# Nanobody mutations against a Salinigranum HalOD1 domain

This site asks a binder to cover greasy side chains that lie among charged ones. Leucines and aromatic rings on the target's helices and loops are interspersed with aspartates, glutamates and a lysine, so a nanobody must bury the nonpolar surface without stranding charges away from water.

The target is a HalOD1 output domain-containing protein from Salinigranum: MNTTGTAHVRQDDTVLVTRSFTDEQPSKSILHAFAELDVDLFGTEELLADVVDPDALDELLRTADGRIRASMVLWDHPVVVTSDVVRVFDPATDGE

The starting nanobody is: QVQLVESGGGSVQAGGSLRLSCAASGYTSGILQMAWFRQAPGKGDERVAVITRSSGRANYADSVKGRFTISQDNAKNTVYLQMNSLKPEDTALYYCASLSWDPFDRPITNWGQGTQVTVSS

Predicted structure:
């Protein structure tokens, strides 16, 4: 099927948060990025650790010399994180 | 562990104002957000307002937008809820909550005991 399905696979269409960081662990930067969203995080039972080992993520990105980015879904949002930036995306396309 | 103590509740006539305070103590360095919730008789809990500690950004329930303001004084580890133009339907137990993510990346929610707000017509 040609192009009808591409809208739901284009995760870069809407970025809700971009957070740059320098002396912060990537796992903590992910949490800070979500704290800035209008998402009800109170009472949630889902953990970053349910998705990825936070210590392993931090060590991987620290040692990769900028050559790796990690992608995951956390709290119903796509997330892309590197050693110095995290982006949180809208789960639905709404025009950026 | 975070401890939260609310104050400022009371009785007021419709159209009046009240200011609630919530003082946080204990391990406060990991707090990411503070919030006010309310529970009215016969209803479930409603998140009234949230403030993100690092940015000061606030978000409100539709039912209170334009009337309530959440603010913070981080030097005192205290958040406030200024409630203006109060209506009888604002009558509820108001309680404070904090959201922390500690070094183990667990979301930890702490709840206060609450302070009663009663708005008479």
């Amino acid at each position: 099927m040609n192009t009808t399905g591409t809208a739901h696979v284009r995760q870069d269409d809407t970025v809700l948060v971009t957070r740059s960081f320098t002396d912060e662990q990537p796992s903590k930067s992910i949490l800070h990025a979500f704290a800035e969203l209008d998402v009800d995080l109170f009472g949630t039972e889902e953990l970053l650790a349910d998705v990825v080992d936070p210590d392993a993520l931090d060590e991987l990105l620290r040692t990769a010399d900028g050559r790796i980015r990690a992608s995951m879904v956390l709290w119903d949002h796509p997330v892309v994180v590197t050693s110095d930036v995290v982006r949180v995306f809208d789960p639905a396309t709404d025009g950026e | 562990q975070v401890q939260l103590v609310e104050s400022g509740g009371g009785s007021v006539q419709a159209g009046g104002s009240l200011r609630l305070s919530c003082a946080a103590s204990g391990y406060t360095s990991g707090i990411l957000q503070m919030a006010w919730f309310r529970q009215a008789p016969g209803k479930g809990d409603e998140r009234v307002a949230v403030i993100t500690r690092s940015s000061g950004r606030a978000n409100y329930a539709d039912s209170v937008k334009g009337r309530f303001t959440i603010s913070q004084d981080n030097a005192k580890n205290t958040v406030y809820l200024q409630m203006n133009s109060l209506k009888p339907e604002d009558t509820a137990l108001y309680y404070c909550a904090s959201l922390s993510w500690d070094p183990f990346d667990r979301p930890i929610t702490n709840w206060g005991q609450g302070t009663q707000v009663t708005v008479s017509s």

All structures and binding outcomes here come from a structure prediction model, and none is an assay result. Numbering runs sequentially along each chain, without an antibody scheme. Every mutation is in the binder, and each variant is compared with the parent sequence, the best design up to that point.

## Q33->M

Q33 in CDR1 packs against target A35 and F42 and hydrogen bonds to the backbone of target A35. With methionine here, predicted binding is about the same, and the parent sequence stays. M33 keeps the packing but loses the hydrogen bond. Elsewhere, binder D105 gains a salt bridge to target K28, which may offset the loss.

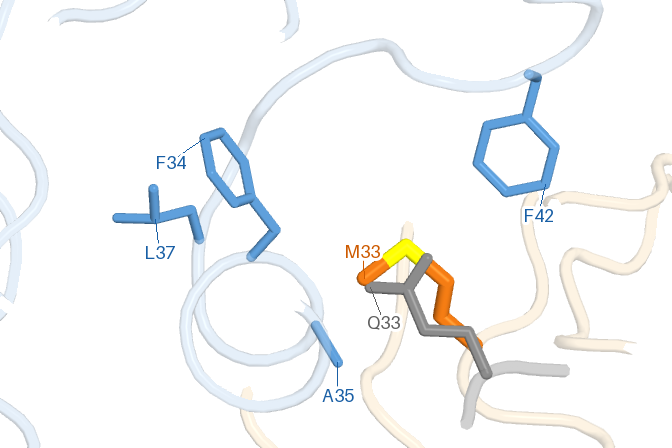
Q33->M beside target F34, A35, L37 and F42, with the old side chain gray, the new one orange and target residues blue. These views use one predicted model apiece and draw its polar contacts as dashes; a bond that most other predictions lack is treated as absent in the text.

## A35->S and P107->T

Binder A35 in CDR1 touches target F42, while P107 in CDR3 rests on target T44 and L47. The variant underperforms in silico and is dropped. It has no reliable pose, though a hydroxyl at either position could be costly against largely nonpolar surface.

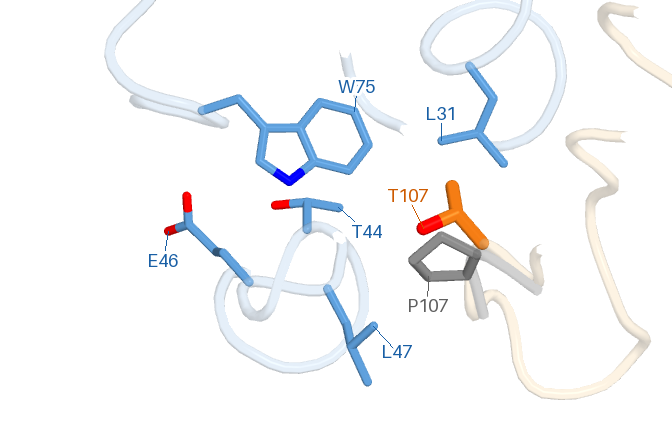
P107->T with target L31, T44, E46, L47 and W75.

## A97->P and D102->A

In CDR3, A97 contacts target F42, and D102 has no lasting partner. The calculation rates this pair about level with the parent sequence, which is retained. The model cannot place the variant confidently, so its contacts offer no explanation.

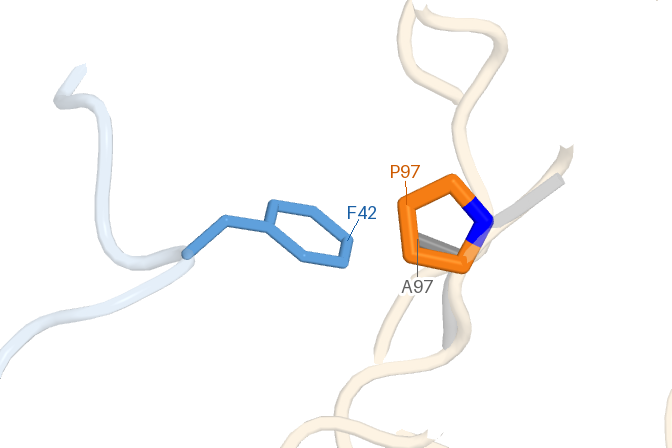
A97->P near target F42, with the variant laid onto the earlier design's pose.

## A97->S and L99->F

A97 and its CDR3 neighbor L99 both lie against target F42, and L99 also reaches target L41. These mutations are predicted to impair binding and are discarded. The pose is uncertain. Added polarity at 97 or a bulky ring at 99 might disturb the fit around F42.

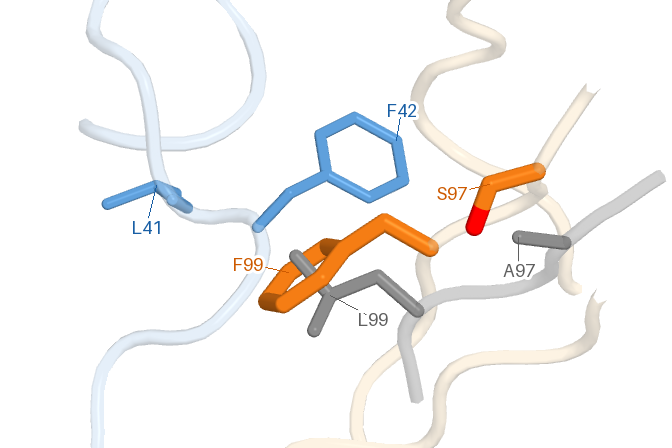
L99->F and A97->S with target L41 and F42.

## L32->V and L99->P

L32 in CDR1 covers target L31, H32 and A35, and L99 covers target L41 and F42. The modelled interaction gets weaker, so neither mutation is kept. No dependable structure emerges, but both replacements have less reach than leucine, and proline may also distort CDR3.

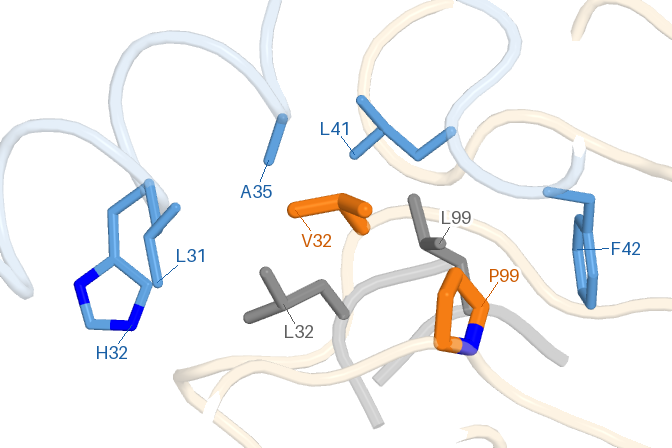
L32->V and L99->P with target L31, H32, A35, L41 and F42.

## T109->Y

T109, late in CDR3, is another neighbor of target F42. Tyrosine is disfavored by the calculation, and threonine stays. Although the variant's placement is unresolved, this single mutation suggests there is little room for an aromatic ring.

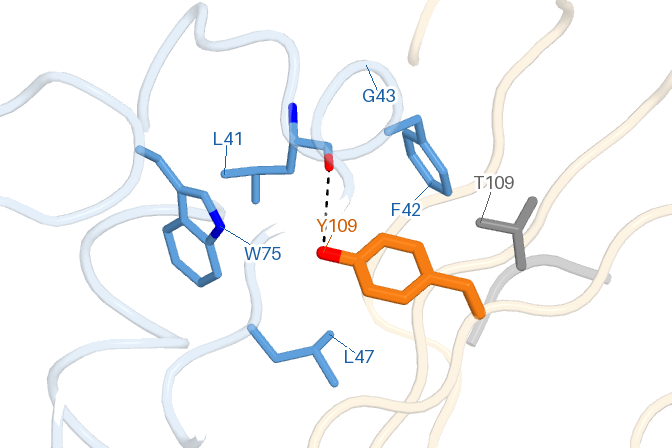
T109->Y with target L41, F42, G43, L47 and W75.

## W101->M and T109->W

W101 in CDR3 spans target L31, L41 and W75, while T109 touches target F42. The pair is predicted to destabilize the complex and is set aside, again with no trustworthy pose. Tyrosine at 109 is already disfavored, so a tryptophan there could account for the result, leaving M101 hard to judge.

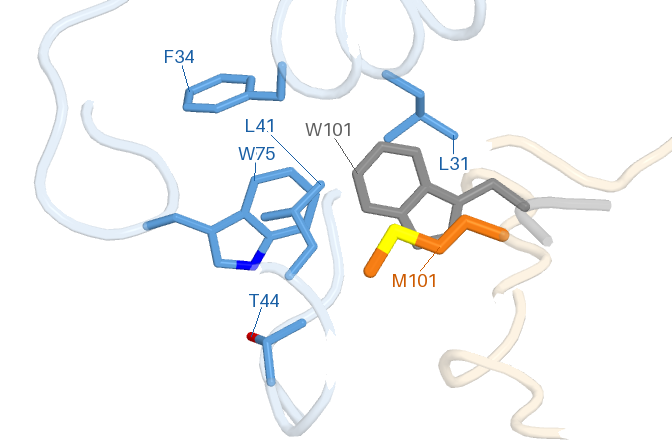
W101->M with target L31, F34, L41, T44 and W75.

## W101->F and I108->V

W101 sits on the patch formed by target L31, L41 and W75, whereas I108, also in CDR3, makes no consistent contact. This variant outperforms the parent sequence in silico and replaces it.

F101 packs only on target L31, and V108 stays off the interface. Binder D105 gains a salt bridge to target K28, P107 reaches target W75, and T109 hydrogen bonds to the backbone of target G43, although binder R47 loses its salt bridge to target D40. The smaller ring may let CDR3 settle differently, but the effects of the two mutations cannot be separated.

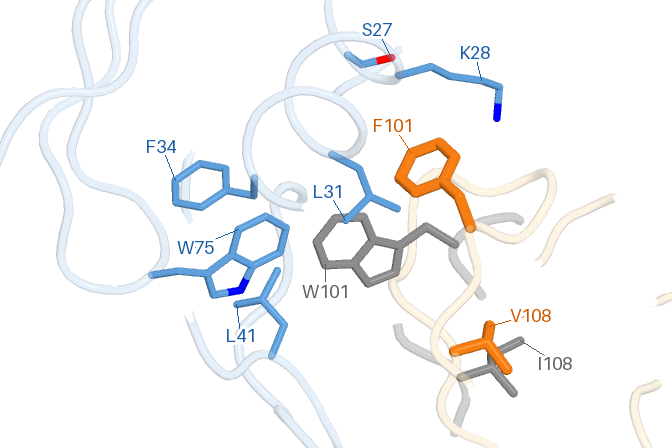
W101->F and I108->V with target S27, K28, L31, F34, L41 and W75.

## S54->E

S54 in CDR2 only grazes target E36. Glutamate is predicted to improve binding and joins the parent sequence. E54 forms a salt bridge with target R19, which plausibly outweighs repulsion from the nearby target E36.

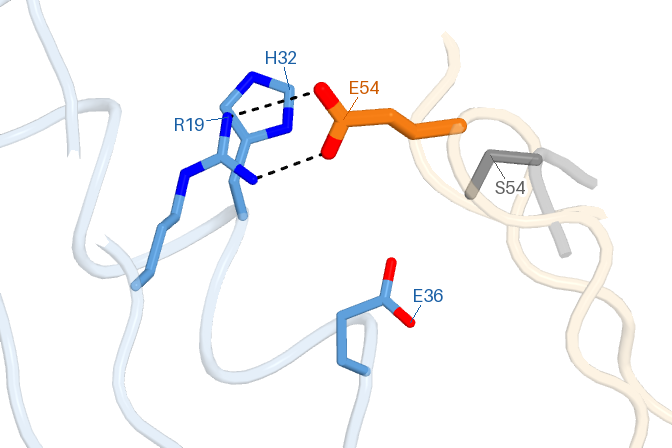
S54->E with target R19, H32 and E36.

## S55->D and S98->P

S55 in CDR2 hydrogen bonds to target E36, and S98 in CDR3 brushes target F42. The modelled interaction becomes much weaker, and the variant is rejected. With no firm pose, the cause is open. Aspartate could put another negative charge beside E36, or proline could constrain the base of CDR3.

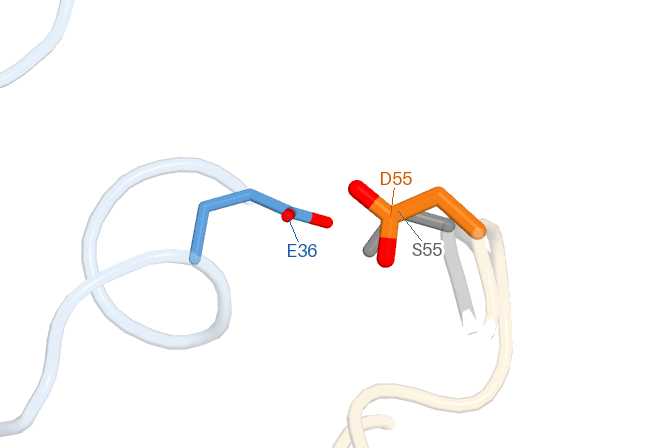
S55->D near target E36, with the variant laid onto the earlier design's pose.

## E54->Q and A97->W

E54 pairs with target R19 close to target E36, and A97 touches target F42. The calculation strongly disfavors the combination, so the parent sequence stands. The binder's position is uncertain. Glutamine cannot form the salt bridge, and tryptophan may crowd F42, so either could contribute.

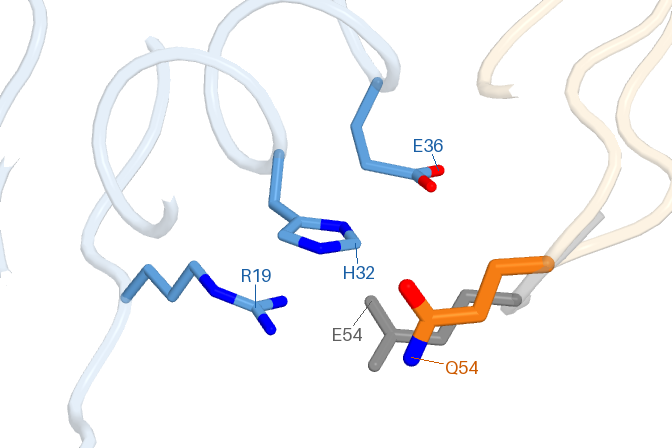
E54->Q with target R19, H32 and E36.

## T52->V and S98->G

T52 in CDR2 packs on target A35 and E36 and hydrogen bonds to the backbone of target A35. S98 has only a glancing contact with target F42. Together the mutations are predicted to stabilize the complex greatly, and both enter the parent sequence.

V52 packs on target E36 without the hydrogen bond, and G98 still hardly meets F42. Binder Q33 gains a hydrogen bond to the backbone of target L37, and the backbone of P103 gains one to target K28. The salt bridge from E54 to target R19 disappears, so it seems dispensable. Glycine's flexibility or valine's nonpolar surface may allow the loops to seat better.

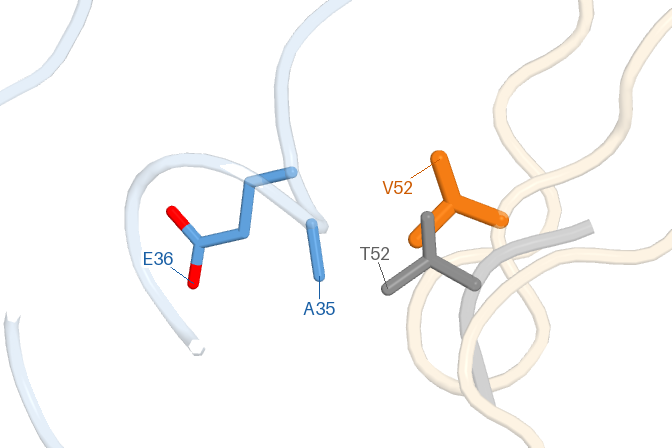
T52->V with target A35 and E36.

## P107->F

P107 now lies against target T44 and W75. The phenylalanine variant underperforms in silico and is not kept. F107 retains those contacts, reaches target L31 and makes a backbone hydrogen bond with target E46. However, binder F101 loses the contact it has with target W75 in this parent sequence, and Q33 loses its bond to target L37. The ring may displace its neighbors, or the loop may rely on proline's rigidity.

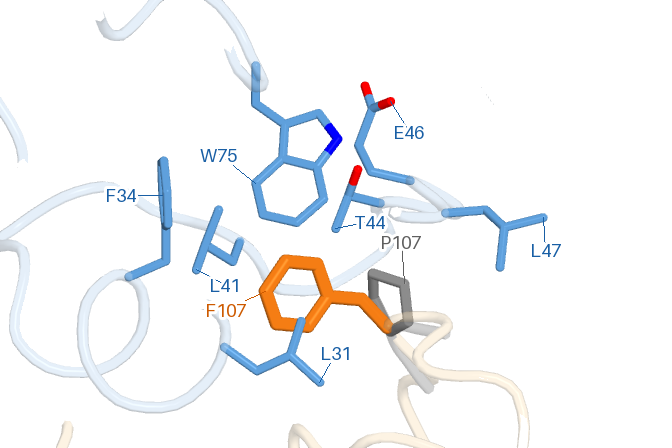
P107->F with target L31, F34, L41, T44, E46, L47 and W75.

## D105->E

D105 in CDR3 hydrogen bonds to target S27, packs on target K28 and L31, and forms a salt bridge with K28. Lengthening it by one carbon is predicted to impair binding severely, so aspartate stays. E105 loses all these partners and merely skims target L47, while binder R47 pulls away from target D40 and F42. The charge is unchanged, which suggests that precise geometry matters here.

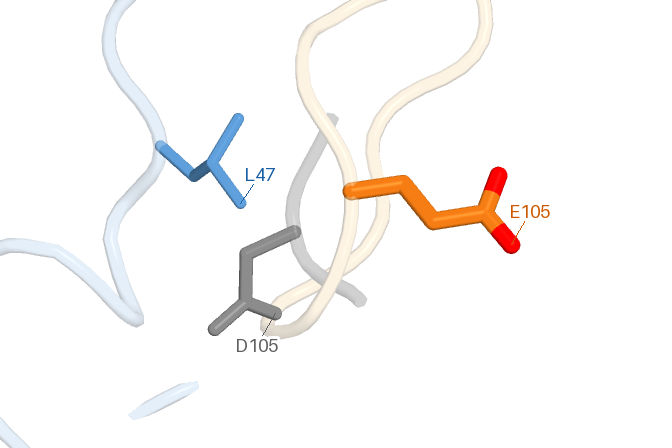
D105->E near target L47, with the old binder laid onto the new pose.

## F101->V and D105->F

F101 touches target L31, L41 and W75, and D105 engages target S27, K28 and L31. The modelled interaction weakens sharply, and both mutations are dropped. V101 reaches only target L31. F105 packs on target S27, K28 and P54, but its side chain can form neither the salt bridge nor the hydrogen bond. Losing aspartate may be explanation enough, though the smaller residue at 101 could add to the cost.

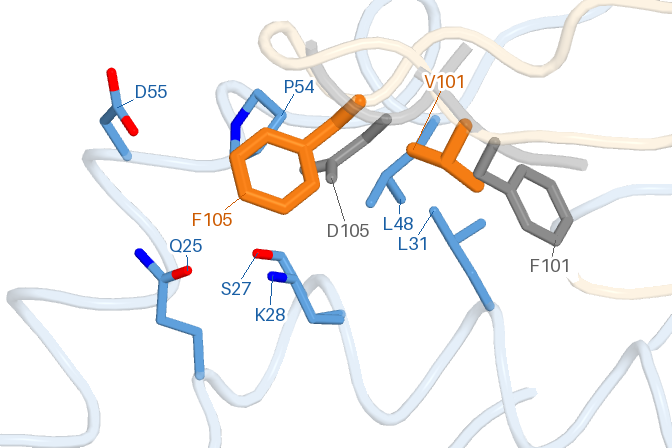
D105->F and F101->V with target Q25, S27, K28, L31, L48, P54 and D55.

## V52->M and L99->M

V52 rests on target E36, and L99 on target L41 and F42. The double methionine variant is heavily disfavored by the calculation and is not adopted. M52 extends to target L37 and D38, and M99 keeps leucine's partners. Binder E54 regains target R19, but framework residues R47 and W111 both lose target F42. One or both longer side chains may push the framework away from that ring.

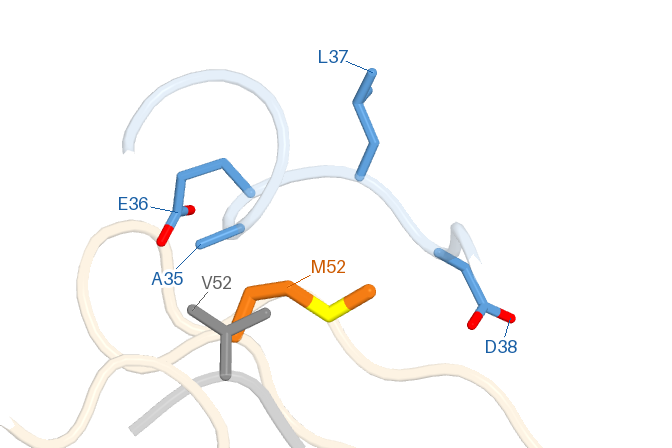
V52->M with target A35, E36, L37 and D38.

## Resulting sequence

The best design overall carries T52->V, S54->E, S98->G, W101->F and I108->V. It far outperforms the starting nanobody in silico, and its interface is modelled with confidence.

Its sequence is: QVQLVESGGGSVQAGGSLRLSCAASGYTSGILQMAWFRQAPGKGDERVAVIVRESGRANYADSVKGRFTISQDNAKNTVYLQMNSLKPEDTALYYCAGLSFDPFDRPVTNWGQGTQVTVSS

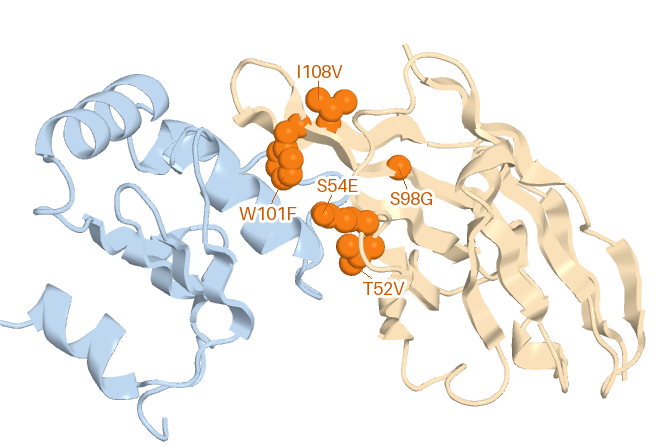
The whole final complex, with the target pale blue, the binder pale orange and side chains that differ from the start as orange spheres.

## What the target wants from a binder

The predictions favor a snug enclosure for target F42, built from binder Q33, A35, F37, R47, V50, A97, L99, T109 and W111. Compact side chains suit 97 and 109, and leucine suits 99. On the neighboring patch, the favored arrangement has F101 across target L31, L41 and W75, with P107 against target T44 and W75.

Among polar contacts, the strongest case is for a short carboxylate at 105, facing target S27 and K28. In the final model, Q33 and T109 also hydrogen bond to the target backbone, and binder R47 pairs with target D38. Glutamate is favored over serine at 54, although its salt bridge comes and goes. V52 with G98, and F101 with V108, are supported only as pairs.

The calculations argue against aromatic rings at 107 and 109 and against lengthening or removing the acid at 105. Less directly, they warn against bulk at 52 and 97 and against proline at 98 or 99. A larger side chain that gains local contacts can still weaken predicted binding, apparently by unseating the rest of the interface.